Mutating a nanobody against a phosphotyrosine protein phosphatase domain

The target is a phosphotyrosine protein phosphatase I domain-containing protein from a Syntrophobacteraceae bacterium, and the sequence used may cover only one domain. The binder is a nanobody (VHH) of 118 residues.

Target: MDEVQRKILFVCYGNACRSIMAEALARHYLGSSIQAASAGIAPLGHIPENTLLVLEELEVPSMGLHSKSIDAVPLDRFDCIINLSDMPLQAFIPRRFHDKVVDCHIQDPFGGSLDTYRKTRDLIEQVITNKLSGW

Starting nanobody: EVQLVESGGGLVQAGGSLRLSCAASGSVDDIDIMRWYRQAPGKQRELVASISDYGIIYYVDSVKGRFTISRDNAENTLYLQMNSLKPEDTAVYYCWDLIDDPYLKTYWGQGTQVTVSS

The predicted pose of the binder on its target:
């Protein structure tokens, strides 16, 4: 009997770069063992082309991804909330969810070159495959 | 069921100060997160600051060192002390509350205008 899939929420500031990449990469590499979603503190409202391009370079699907607010996410459904930002996520979500938060700061590529986005993608891929594979 | 009313906005010269307040009324049990947002003409509404019920605070970079968020949990009132105001701070300021109930309901105020003249 397979275990119930862990539900993981990735959070960054804009839900346009880092957490979008993390959702896509986690779904791609770990989709048999986790359900991934993402959200932002101050959502950009769209996904920059560079975010999609760097996922496409690795043939990682991006269908169904969208930029959305953490305030629109049913936090009680998640087992773990991974904070990819340098912000104190505890300032933004109710106290009863604070035990679910794992901080894993990754530098924001927004406004940078395509190569900056590639470096961000590669770092997130390492986090996904090396640190989360045993979740 | 929760109503939020901002006050304290107005016209002020650059370098001046204003103190905004946001009073919550109605079913105010379990207000957890409180925030200030602002919206300048023709721009998207943006986060200014957020505060948890036990005092964990975040400020956006553009206001750090000039603005101070605080709250009075006994009176369910949110404050924003705005010092060293700049023309780019001109906006409608909105308070926002999140209720920690099974539905995680959120509420917006109607806004208060802040105008900073140069």
């Amino acid at each position: 009997m397979d275990e119930v899939q862990r539900k993981i929420l990735f959070v960054c500031y804009g839900n346009a770069c880092r957490s979008i990449m993390a959702e896509a990469l986690a779904r791609h590499y770990l989709g048999s063992s986790i359900q991934a979603a993402s959200a932002g503190i101050a959502p950009l409202g769209h996904i920059p082309e560079n975010t999609l391009l760097v996922l496409e370079e690795l043939e990682v699907p991006s269908m169904g991804l969208h930029s959305k607010s953490i305030d629109a996410v049913p936090l009680d459904r998640f087992d773990c909330i991974i904070n990819l930002s340098d912000m104190p996520l505890q300032a933004f979500i109710p106290r009863r969810f604070h035990d679910k938060v794992v901080d894993c700061h990754i530098q924001d590529p927004f406004g940078g070159s395509l190569d900056t986005y590639r470096k961000t993608r590669d770092l997130i891929e390492q986090v996904i495959t090396n640190k989360l594979s045993g979740w | 069921e929760v109503q939020l009313v901002e006050s304290g906005g107005g016209l002020v010269q650059a370098g001046g100060s204003l103190r905004l307040s946001c009073a919550a009324s109605g079913s105010v049990d379990d207000i957890d997160i409180m925030r200030w947002y602002r919206q300048a003409p023709g721009k998207q509404r943006e986060l200014v600051a957020s505060i948890s019920d036990y005092g964990i605070i975040y400020y956006v970079d553009s206001v750090k060192g000039r603005f101070t968020i605080s709250r009075d949990n006994a009176e369910n009132t949110l404050y924003l002390q705005m010092n060293s105001l700049k023309p780019e701070d001109t906006a409608v300021y909105y308070c926002w509350d999140l209720i920690d109930d099974p539905y995680l309901k959120t509420y917006w105020g109607q806004g208060t205008q802040v105008t900073v003249s140069s």

The site centres on the target's stretch from Met87 to His98, together with Asp71. It offers a nonpolar patch at Ala91, Phe92, Ile93 and Pro94, followed by the basic pair Arg95 and Arg96. Residues are numbered sequentially along each chain, without an antibody numbering scheme.

All structures and binding outcomes here are in silico predictions from a model, not measurements. Each variant is made from the current lead, initially the starting nanobody, and compared with it.

1. S50L, in CDR2, gives a far poorer predicted binder. The binder's Ser50 hydrogen-bonds to the backbone of target Ala91 and rests against Phe92, whereas the leucine variant cannot be placed on the target with confidence. Leucine has no hydroxyl and needs more room, and either difference could be responsible. The starting design remains the lead.

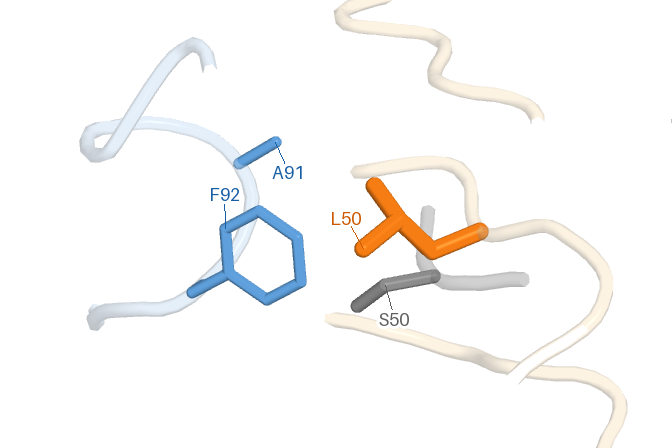
S50L beside target Ala91 and Phe92, with the old side chain in gray, the new one in orange and target residues in blue. Only one of the repeated predictions is pictured each time, with dashes for its possible hydrogen bonds; a bond that most other predictions lack is treated as absent in the text.

2. With Y54E, in CDR2, predicted affinity rises. Tyr54 lies against the target's Arg95 and His98 and hydrogen-bonds to the histidine. Glu54 gives up His98 but stays on Arg95 and forms a salt bridge with it. A flexible, polar side chain seems to suit this basic edge better than an aromatic ring, though the comparison does not separate charge from shape. This variant becomes the current lead.

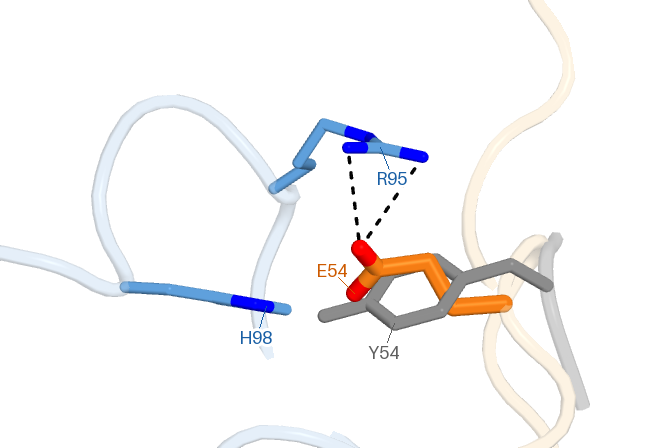
Y54E with target Arg95 and His98.

3. D32E, in CDR1, leaves predicted binding about the same. Like the aspartate, the longer glutamate touches target Pro94 and hydrogen-bonds to the backbone of Arg95. Elsewhere, the binder's Asp101 loses its backbone hydrogen bond to target Arg96, and its Leu104 leaves target Phe97, at no evident net cost. Asp32 stays.

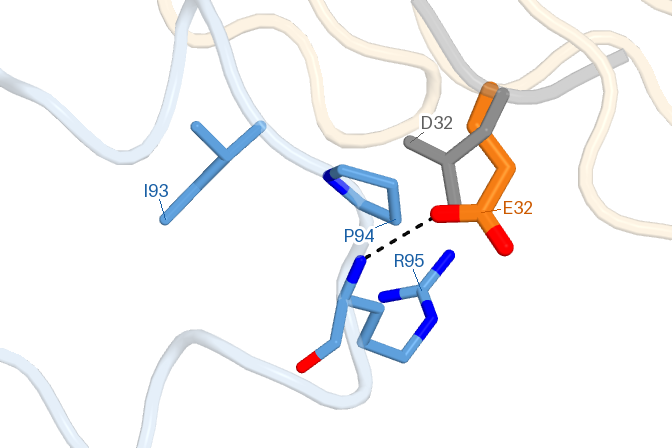
D32E near target Ile93, Pro94 and Arg95.

4. The CDR2 variant I51E is predicted to bind more weakly. Both side chains only graze target Ala91, so direct contacts explain little. The binder's Tyr58 also loses a contact that it makes with target Tyr13 in the current lead. Position 51 usually faces into a nanobody's core, where a charge could unsettle the loop. Ile51 is kept.

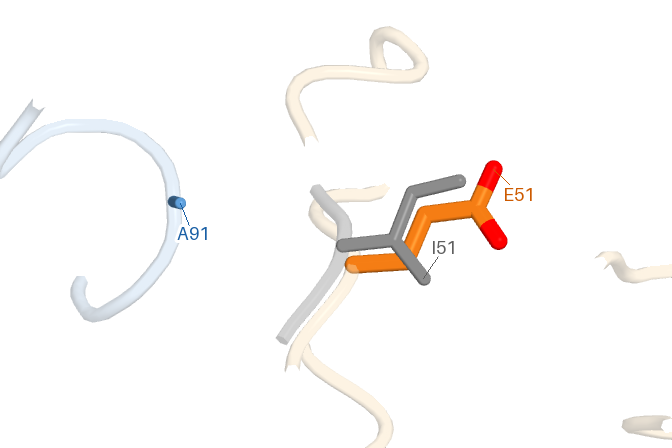
I51E near target Ala91.

5. Predicted affinity falls sharply with D100W, in CDR3. Asp100 sits against the target's Pro94 and Arg96, forming a salt bridge with the arginine. Tryptophan loses that bridge but reaches further, to Pro74, Leu75 and Phe97. The binder's Asp101 takes over the pairing with Arg96, and its Ser52 meets target Ala91. However, binder residues Asp32, Ile56 and Tyr58 lose their links to target Arg95, Pro88 and Tyr13, respectively. The bulky ring may be shifting the whole nanobody out of its preferred position. The mutation is dropped.

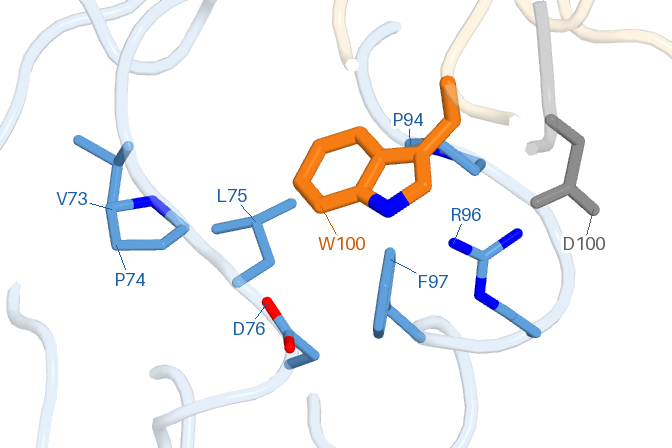
D100W among target residues including Pro74, Leu75, Pro94, Arg96 and Phe97.

6. L104I, also in CDR3, yields a better predicted binder. Leu104 touches target Phe97, and Ile104 contacts both Phe97 and Pro94. Branching closer to the backbone may fit this nonpolar surface more snugly. The gain comes even though the binder's Asp32 and Asp101 lose their hydrogen bonds to target Arg95 and Arg96. The current lead now carries Y54E and L104I.

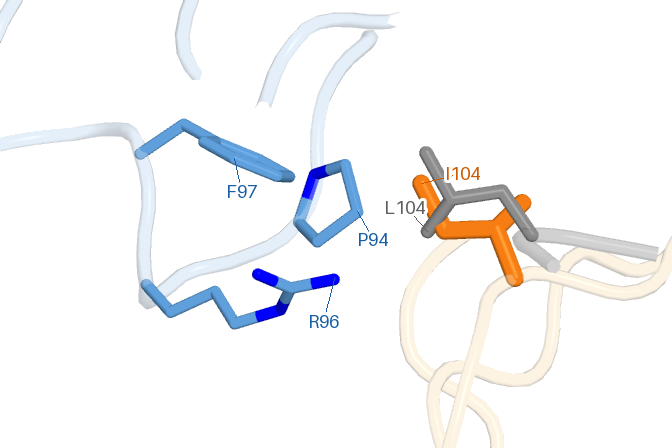
L104I with target Pro94, Arg96 and Phe97.

7. D32E, made on this new lead, produces no clear change in predicted affinity. Here Asp32 contacts only target Pro94, while Glu32 also reaches Arg95, adding a salt bridge and a hydrogen bond to its backbone. Meanwhile the binder's Glu54 loses touch with Arg95, so the acidic side chains may simply be trading the same partner. Asp32 is retained.

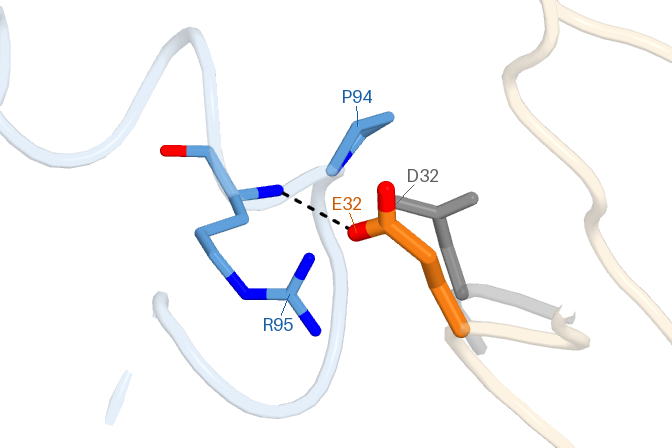
D32E beside target Pro94 and Arg95.

8. E54Q, in CDR2, is predicted to bind about as tightly as the current lead. In this lead's model, Glu54 lies against target Arg95 without a salt bridge, and glutamine does the same. Since the neutral amide serves equally well, the earlier gain from replacing tyrosine probably does not rest on charge alone. Glu54 stays.

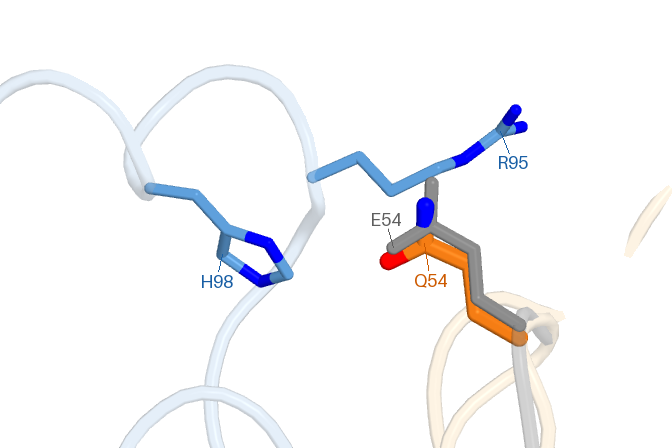
E54Q with target Arg95 and His98.

9. Y58F, in CDR2, makes little difference to predicted binding. Phenylalanine keeps the tyrosine's contacts with the target's Tyr13, Met87 and Phe92, which suggests that the hydroxyl contributes little. The lead is unchanged.

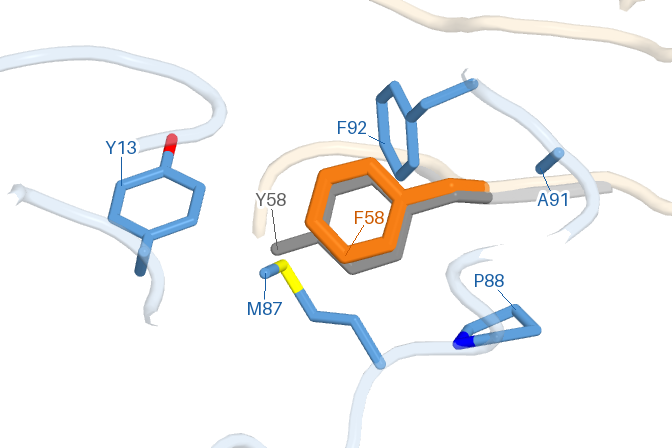
Y58F among target Tyr13, Met87, Pro88, Ala91 and Phe92.

10. Predicted affinity holds steady with I57M, in CDR2. Isoleucine and methionine both merely brush target Pro88 and Ala91, so exchanging these nonpolar side chains has little to act on. Ile57 remains.

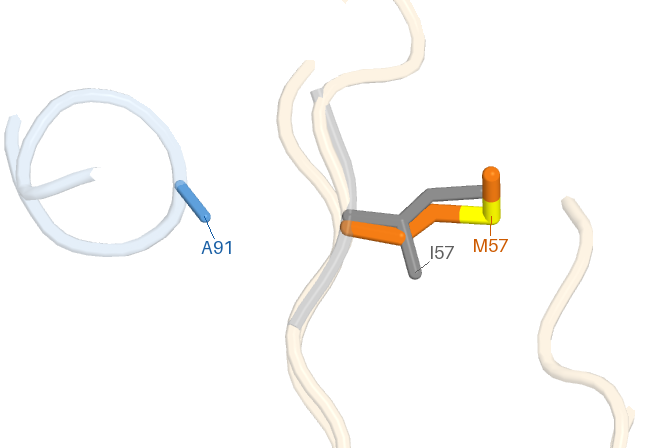
I57M near target Ala91.

11. W96R, in CDR3, is predicted to bind much more weakly. The binder's Trp96 lies against target Asp71, and with arginine the model finds no reliable bound arrangement. A positive charge might look attractive beside an aspartate, but Asp71 already pairs with the binder's Arg35. A second arginine may crowd that pair while removing a broad supporting ring. Trp96 is kept.

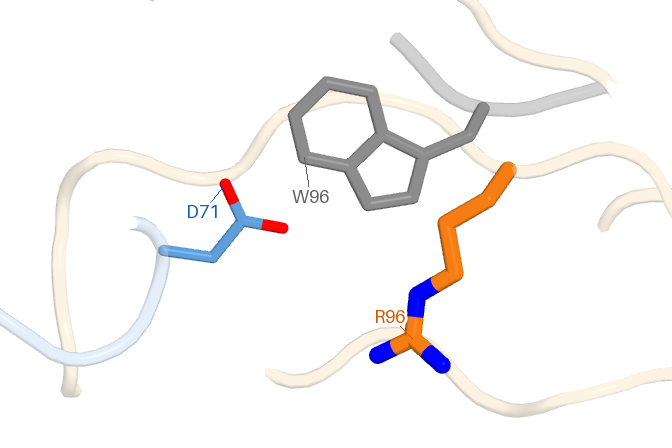
W96R beside target Asp71.

12. With S50Y, in CDR2, predicted affinity drops steeply. No trustworthy complex emerges, so nothing can be seen to replace the serine's hydrogen bond to target Ala91 or its contact with Phe92. Tyrosine has a hydroxyl, but at the far end of a large ring. Together with the leucine result, this suggests a tight space that needs a small side chain. Ser50 stays.

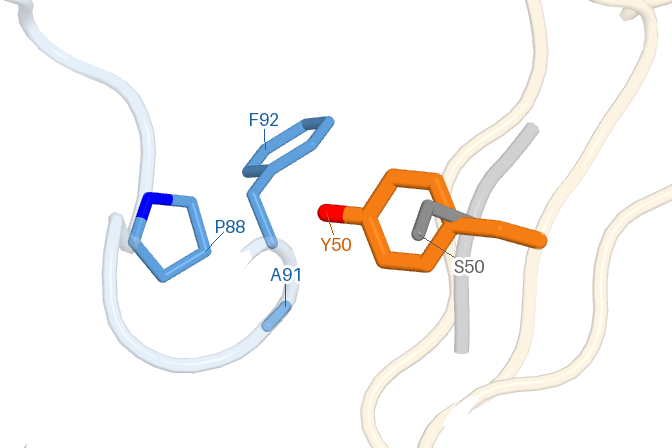
S50Y with target Pro88, Ala91 and Phe92.

13. Y58A, in CDR2, is predicted to bind more tightly. Tyr58 contacts the target's Tyr13, Met87 and Phe92, whereas alanine leaves Tyr13 and Met87, keeps Phe92 and picks up Pro88. Removing just the hydroxyl has no clear effect, so the ring itself may be the hindrance, perhaps keeping CDR2 from settling against the target. Y58A joins the current lead.

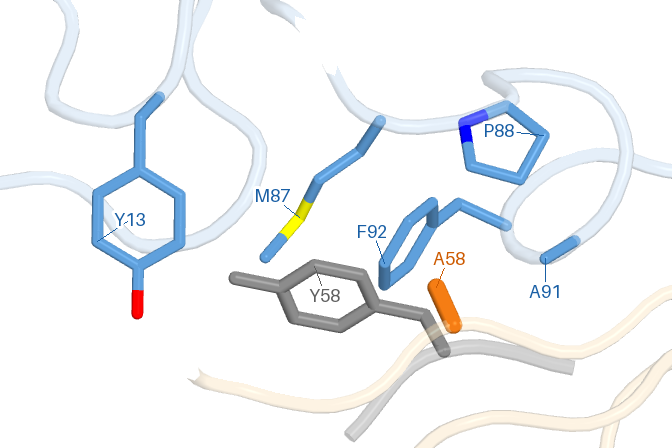
Y58A among target Tyr13, Met87, Pro88, Ala91 and Phe92.

14. R35E, in CDR1, makes a much poorer predicted binder. The binder's Arg35 forms a salt bridge with target Asp71 and a hydrogen bond to the backbone of Phe92. Glutamate makes neither and only skims Phe92. Reversing the charge probably adds repulsion from Asp71 to the loss of these anchors. Arg35 is retained.

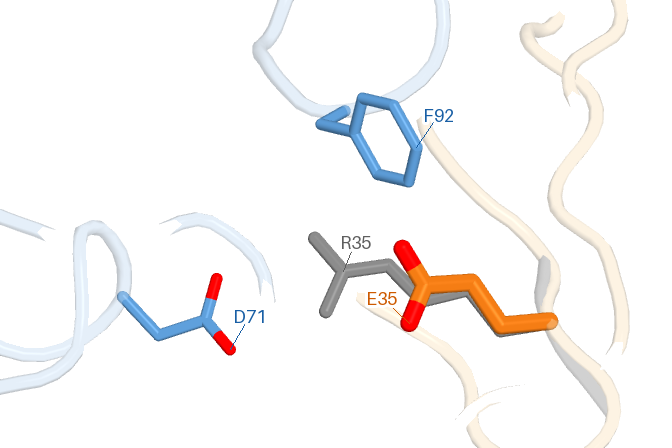
R35E with target Asp71 and Phe92.

15. D100S, in CDR3, leaves predicted affinity essentially level. Serine keeps the contact with target Pro94 and replaces the aspartate's salt bridge to Arg96 with a hydrogen bond, while the binder's Ile104 slips off Pro94. The charge therefore seems dispensable, which points to bulk as the likelier problem with tryptophan here. Asp100 stays.

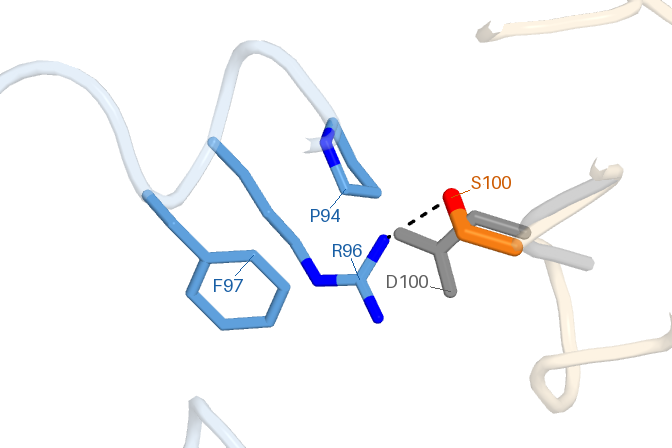
D100S near target Pro94, Arg96 and Phe97.

16. D32N, in CDR1, is neither a clearly better nor a poorer predicted binder. Asparagine keeps the aspartate's contact with target Pro94 and adds a hydrogen bond to the backbone of Arg95. That bond comes and goes across variants without tracking the outcome, so it probably matters little. The mutation is not carried forward.

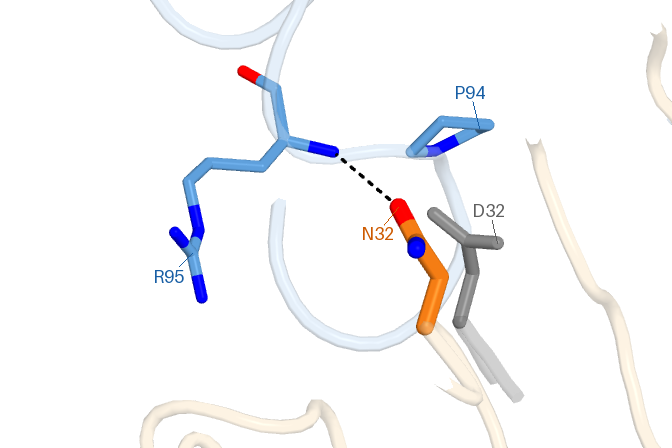
D32N beside target Pro94 and Arg95.

The best design overall is variant 13, which combines Y54E, L104I and Y58A. It is a far better predicted binder than the starting nanobody, and its interface is modelled with confidence. In this complex, the binder's Glu54 forms a salt bridge with target Arg95, and Ile104 rests on target Pro94.

Final nanobody: EVQLVESGGGLVQAGGSLRLSCAASGSVDDIDIMRWYRQAPGKQRELVASISDEGIIAYVDSVKGRFTISRDNAENTLYLQMNSLKPEDTAVYYCWDLIDDPYIKTYWGQGTQVTVSS

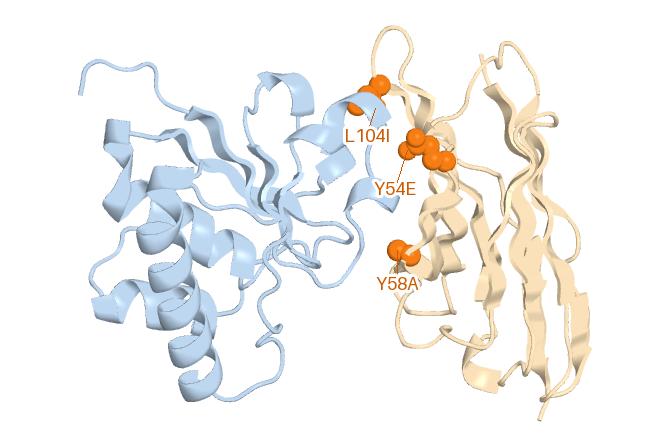
The whole final complex, with the target in pale blue, the binder in pale orange and the side chains that differ from the start as orange spheres.

The predictions favor a binder anchored around the target's Asp71, Ala91 and Phe92. Arg35 supplies a positive charge for Asp71 and a hydrogen bond to the Phe92 backbone, Trp96 provides a broad ring beside Asp71, and the small Ser50 reaches the Ala91 backbone. The binder's Ile33, Leu47, Ile56 and Leu98 cover the nonpolar surface from target Pro88 to Pro94, and its Asp53 pairs with target Arg95, although none of these is varied here.

Around that core, the models prefer alanine to an aromatic ring at binder position 58 and isoleucine to leucine at 104. Facing the target's arginines, polar side chains do well without needing a charge: glutamate or glutamine at 54, aspartate or serine at 100, and aspartate, glutamate or asparagine at 32. The predictions argue against bulk at 50 or 100, an acid at 35 or 51, and arginine at 96. At this site, a close fit appears to count for more than extra contacts.